A helix leucine, with a lysine just before it and a β-strand nearby, sits at the centre of this site on an RNA-binding S4 domain-containing protein. The binder is a nanobody, numbered sequentially like the target. Nothing here is measured in a lab: the structures and the effect of each change are computed predictions.

Target: MEIIKIKDEFIKLGQVLKLAGWVGSGLDAKMVILDGLVKVNGEIVLQRGKKIYQGDIVEFDGKSLKVQN

Starting nanobody: EVQLVESGGGVVQPGGSLRLSCAASGFSDDSDIMYWYRQAAGIERELIASIFDESSTMYVKSVKGRFTISRDNSENTMYLQMNSLRAEDTGLYYCAKMANLDDDDDPNWGETQIYWGQGTLVTVSS

A model of the two together, with the target as the first chain:
């Protein structure tokens, strides 16, 4: 499980996918999120602007990461 | 014209340190995600670290704790501080930038892509 370190309160879901290198463009991020392929804390999230906080776990395509400070 | 220029590569002994720089110019968007990739001979380019804005980072396990990514948005420059270098860190190091952060209303939405620098060579050898 990979770790994204943030100093701000949150990072948006679309940015998480791009920062992790799991998608190659913003369009890719939007499409996979809207297709219901991304989970946050085990639940499908359809909003790429979803705020992802410290301790949250994001999953896509069999990969997972955790956001931490 | 967009340009990414890496510098700071060189030859260093195991256990040594190097600091890489990547100067970005000509980008018309405010993409805040930049990356360091590396490529060893005979291997595909691999992501090693990334940074969003000046504060949010991700490292692959093989470099975490040894490498530090940072950026200075006022200078349009990203850095990679590499400490405790090992022979397996030898390779060509690429800066990359994702052009055009998503704006939900951007009519050119599907045209974003990762742009690459030319690379700077790091050799860790006794």
């Amino acid at each position: 499980m990979e770790i994204i370190k943030i100093k701000d309160e949150f990072i948006k879901l679309g940015q998480v996918l791009k920062l992790a290198g799991w998608v190659g463009s913003g369009l890719d991020a939007k499409m996979v999120i809207l297709d219901g392929l991304v989970k946050v804390n085990g639940e499908i999230v359809l909003q790429r602007g979803k705020k992802i906080y410290q301790g949250d776990i994001v999953e896509f395509d069999g990969k997972s990461l955790k956001v931490q400070n | 014209e967009v340009q990414l220029v890496e510098s700071g590569g060189g030859v260093v002994q195991p256990g040594g340190s190097l600091r890489l720089s990547c100067a970005a110019s000509g980008f018309s968007d405010d993409s805040d995600i930049m990356y360091w990739y590396r490529q060893a001979a005979g291997i595909e380019r691999e992501l090693i670290a990334s940074i969003f804005d000046e504060s949010s980072t991700m490292y692959v396990k093989s470099v975490k704790g040894r490498f530090t990514i940072s950026r200075d948005n006022s200078e349009n420059t990203m850095y990679l501080q590499m400490n405790s270098l090992r022979a397996e860190d030898t390779g060509l190091y690429y800066c990359a930038k994702m052009a055009n952060l998503d704006d939900d209303d951007d009519p050119n939405w599907g045209e974003t892509q990762i742009y690459w620098g030319q690379g700077t060579l790091v050799t860790v050898s006794s």

Initially, CDR1 and CDR2 meet that lysine and leucine, target K18 and L19. CDR2 also pairs with the target strand at K5, while CDR3 aspartates reach target R48. Each mutant is made from the best design so far, called the parent.

## Mutant 1: I33S

The I33S mutant's predicted affinity is far lower than the parent's. In CDR1, I33 rests against target K18 and L19, whereas the serine version finds no reliable placement. A small polar side chain probably cannot cover this nonpolar patch.

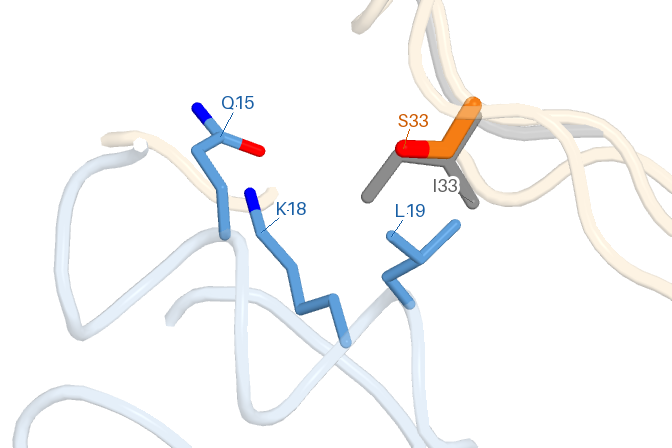
I33S laid onto the parent's pose, with the old side chain gray, the new one orange, and target Q15, K18 and L19 blue. Only one of the repeated predictions is pictured each time, with dashes for its possible hydrogen bonds; only those that persist from model to model count as bonds in the text.

## Mutant 2: M58L/D102Y

Given M58L/D102Y, the nanobody is expected to bind about as well, and the parent stays. In CDR2, leucine keeps methionine's contacts with target I4 and A20. In CDR3, tyrosine gives up a salt bridge to target R48, which seems dispensable here.

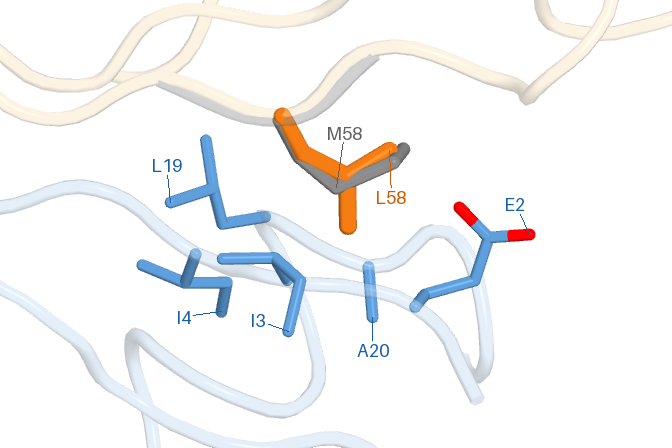
M58L with target E2, I3, I4, L19 and A20.

## Mutant 3: I33W/F52H

Against the parent, I33W/F52H is predicted to leave binding about unchanged, and it is not kept. The original residues cover target Q15, K18 and L19, but the mutant docks differently. Its tryptophan lies against target K30, M31 and L34, and both new residues hydrogen-bond to target D35. The tie therefore says little about how they suit the original site.

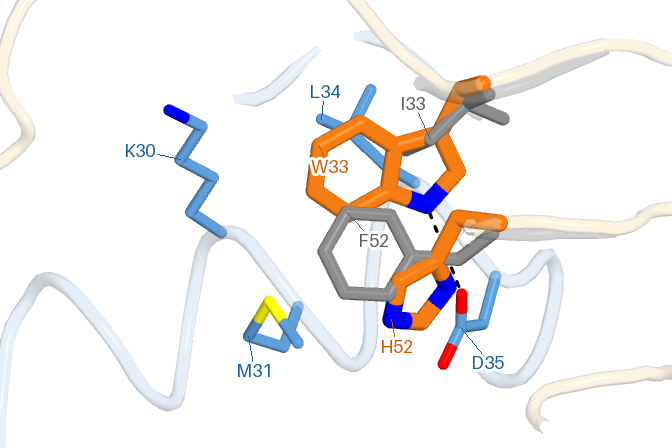
I33W/F52H with target K30, M31, L34 and D35, the parent laid onto the new pose.

## Mutant 4: F52L/Y59W

Modelled affinity is higher for F52L/Y59W, which becomes the parent. In CDR2, leucine only grazes target Q15 and L19, where phenylalanine sat closely. Tryptophan trades tyrosine's faint contact with target I3 for packing against K5. A broad ring suits lysine's long aliphatic stem, but neither change is tested alone.

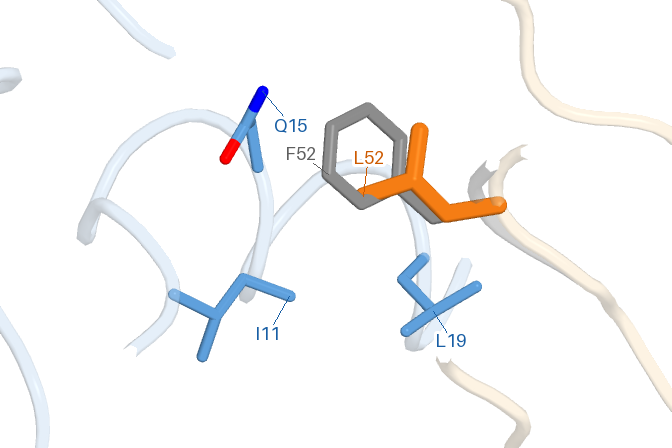
F52L with target I11, Q15 and L19.

## Mutant 5: L52K/P107Q

With L52K/P107Q, the nanobody is expected to bind far worse. The parent's L52 skims target I11, Q15 and L19, its CDR3 P107 has no lasting contact, and the mutant cannot be placed with confidence. A charge beside nonpolar residues may be responsible, as may a loop loosened by losing proline.

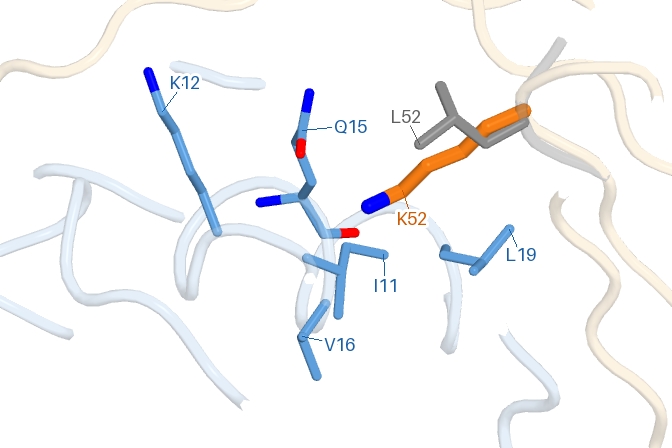
L52K laid onto the parent's pose, with target I11, Q15 and L19.

## Mutant 6: M58F

M58F is predicted to make a far better binder and is carried forward. Phenylalanine keeps methionine's contacts with target I4 and A20 and adds E2 and L19, so the ring probably fills the space between strand and helix more completely. Elsewhere, binder L47 reaches target A20, and binder L101 and D104 engage target K18.

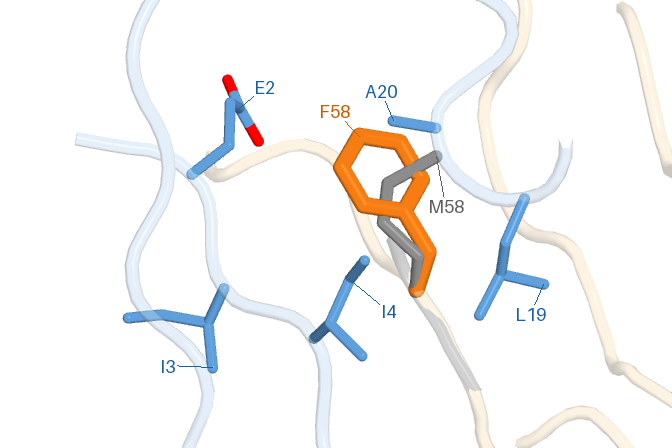
M58F with target E2, I3, I4, L19 and A20.

## Mutant 7: I33A

Computed affinity for I33A falls far below the parent's. Alanine loses isoleucine's hold on target K18 and L19, and binder L47 and D104 also lose contacts. Since alanine and serine both do poorly, the missing bulk seems to matter more than polarity.

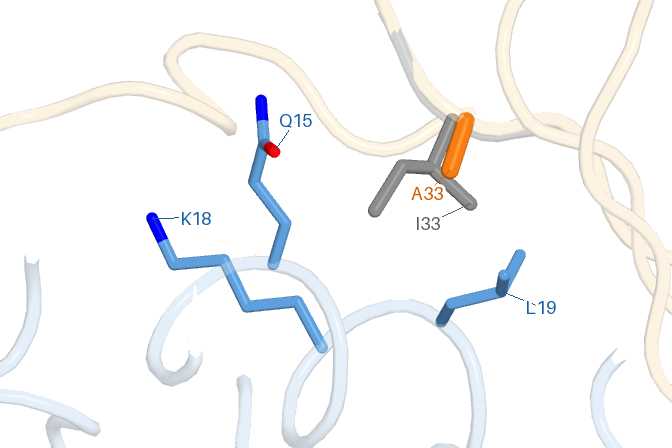
I33A with target Q15, K18 and L19.

## Mutant 8: F58V/W59I

If the parent is given F58V/W59I, it is expected to bind worse. Valine still touches target I4 and L19 but falls short of E2 and A20. Binder position 59 only brushes the strand before and after, so the lost phenylalanine is the likelier cause, though it is not isolated.

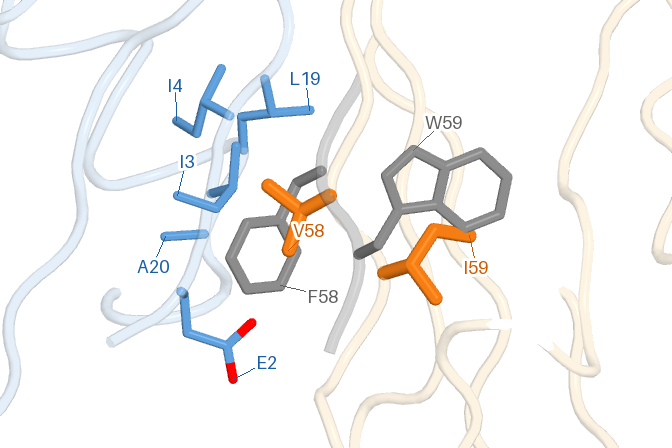
F58V/W59I with target E2, I3, I4, L19 and A20.

## Mutant 9: S56T

S56T is predicted to leave binding much the same and is not kept. Either residue at this CDR2 position leans on target I6, and the extra methyl group apparently adds little.

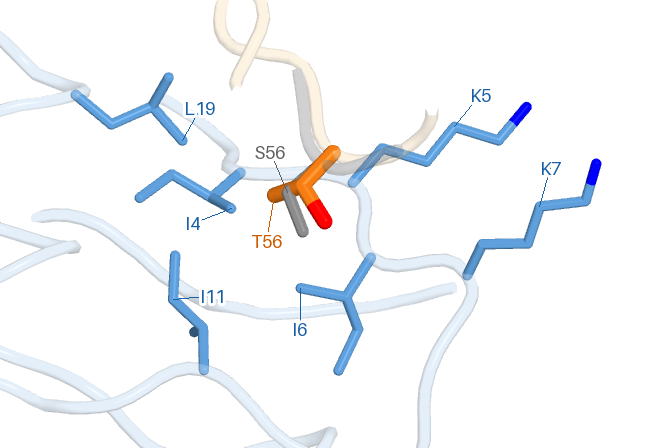
S56T with target I4, K5, I6 and K7.

## Mutant 10: S50Y/D104E

The predicted affinity of S50Y/D104E is far lower than the parent's. Binder S50 hydrogen-bonds to the backbone of target L19, while binder D104 forms a salt bridge with target K18 and hydrogen bonds with Q15 and R48. No dependable pose emerges for the mutant. Tyrosine may crowd the helix, and glutamate, despite keeping the charge, may be too long for that network.

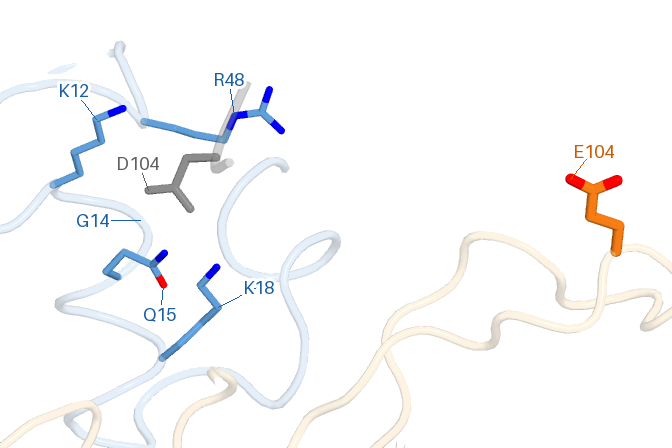
D104E laid onto the parent's pose, with target G14, Q15, K18 and R48.

## Mutant 11: L52S

Given L52S, the nanobody is expected to bind about as before, so leucine stays. Packing against target L19 fades to a light touch, and binder D104 switches its salt bridge from target K18 to R48. Bulk at binder position 52 seems to contribute little.

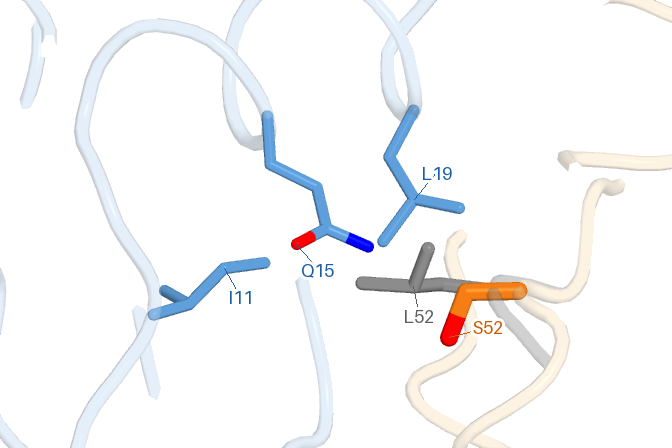
L52S with target I11, Q15 and L19.

## Mutant 12: S56T/M98L

Against the parent, S56T/M98L is predicted to give a poorer binder. Threonine still meets target I6 and is neutral alone, which points to M98L in CDR3. Methionine spans target K18, G24 and S25, whereas the shorter, branched leucine reaches only K18.

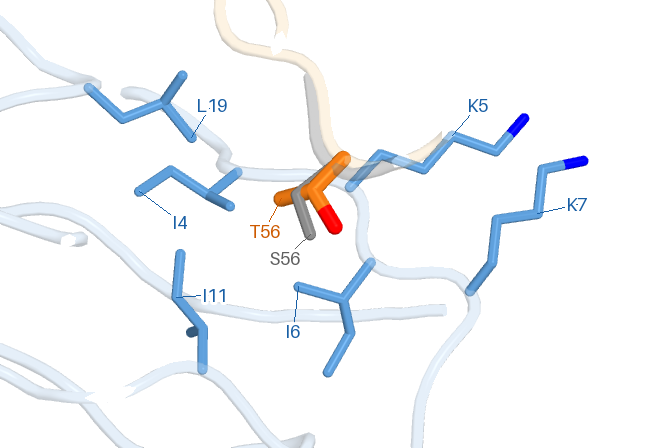
S56T with target I4, K5, I6 and K7.

## Mutant 13: F58E/M98W

Modelled affinity is far lower for F58E/M98W. The parent's F58 sits among target I4, L19 and A20 and its M98 lies along target K18, but the mutant has no credible docking. Glutamate would put a charge on a largely nonpolar surface near target E2, and tryptophan may be too wide to replace methionine. Either could account for the loss.

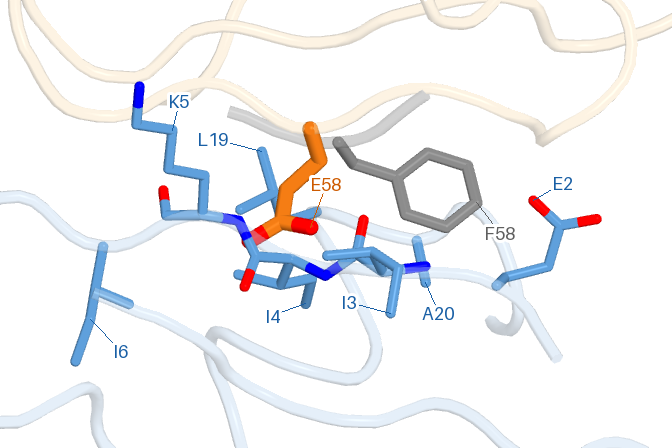
F58E laid onto the parent's pose, with target E2, I4, L19 and A20.

## Mutant 14: S50M/D104K

With S50M/D104K, the nanobody is expected to bind far worse. Its placement becomes uncertain. Methionine cannot reproduce serine's hydrogen bond to target L19, and lysine would face the like charges of target K18 and R48. These two binder positions again change together, so their effects cannot be separated.

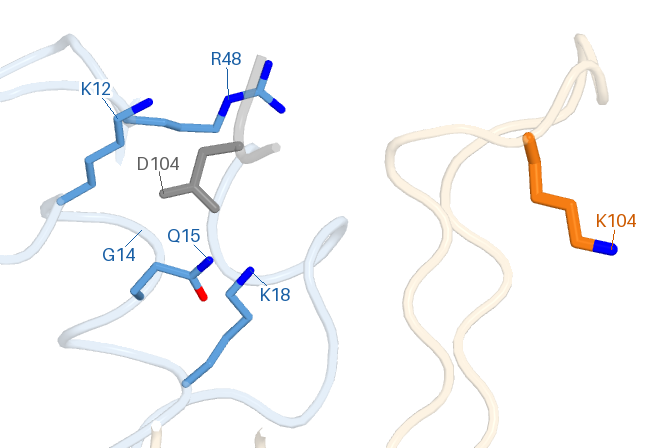
D104K laid onto the parent's pose, with target K12, Q15, K18 and R48.

## Mutant 15: I33S/W109F

I33S/W109F is predicted to leave a far poorer binder. Serine touches target L19 but loses K18, and in CDR3 phenylalanine drops tryptophan's contact with target G26. I33S alone is already very damaging in the starting design, so the cost of W109F is unclear.

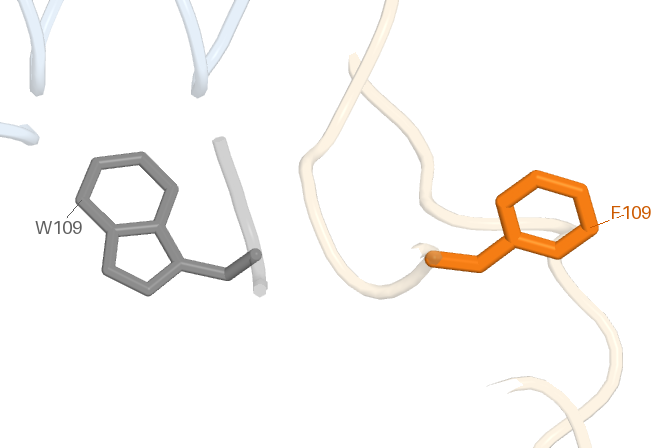
W109F, the parent laid onto the new pose, with no target residue near enough to draw.

## Mutant 16: T57M/G110T

Computed affinity is higher for T57M/G110T, and both changes are kept. Binder position 57 makes the same backbone hydrogen bond to target K5, and position 110 has no persistent contact in either form. Binder D102 gains a salt bridge to target R48, perhaps through a shift in CDR3, but the changed residues' own contacts do not explain the gain.

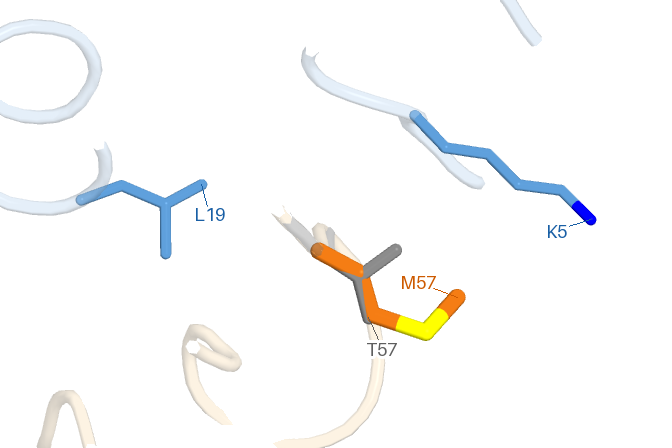
T57M with target K5 and L19.

## The resulting design

The best design carries F52L/T57M/M58F/Y59W/G110T. It is predicted to bind far better than the start, with a confidently modelled interface.

Final nanobody: EVQLVESGGGVVQPGGSLRLSCAASGFSDDSDIMYWYRQAAGIERELIASILDESSMFWVKSVKGRFTISRDNSENTMYLQMNSLRAEDTGLYYCAKMANLDDDDDPNWTETQIYWGQGTLVTVSS

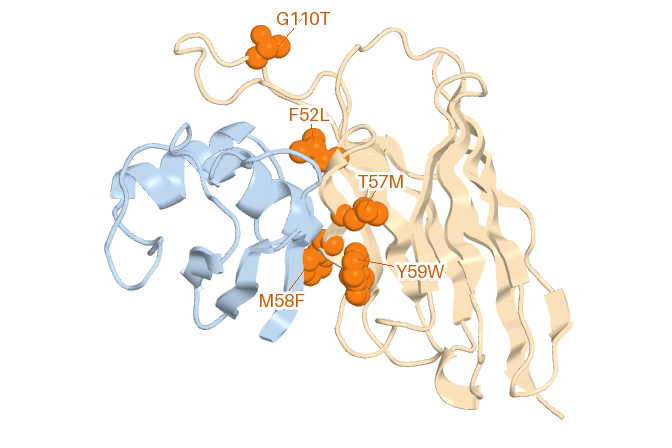
The final complex, with the target pale blue, the binder pale orange, and side chains that differ from the start as orange spheres.

## What the target wants

The predictions favor nonpolar cover around target K18, L19 and A20 and the neighbouring strand. On the binder, that means isoleucine at 33, phenylalanine at 58 and probably methionine at 98. Binder position 57 pairs with target K5 through its backbone, and W59 lies against the same lysine, although W59, M57 and T110 are supported only as parts of double changes.

The favored design also sets an acidic CDR3 against the basic patch of target K12, K18 and R48, with binder D104 at its centre, and keeps a small hydrogen-bonding serine at binder position 50. Serine is tolerated at binder position 52, as is threonine at 56.

On the binder, the predictions argue against small residues at 33. Less certainly, because the evidence comes from paired changes, they also disfavor valine or glutamate at 58, lysine at 52, bulk at 50, and replacing M98 or D104.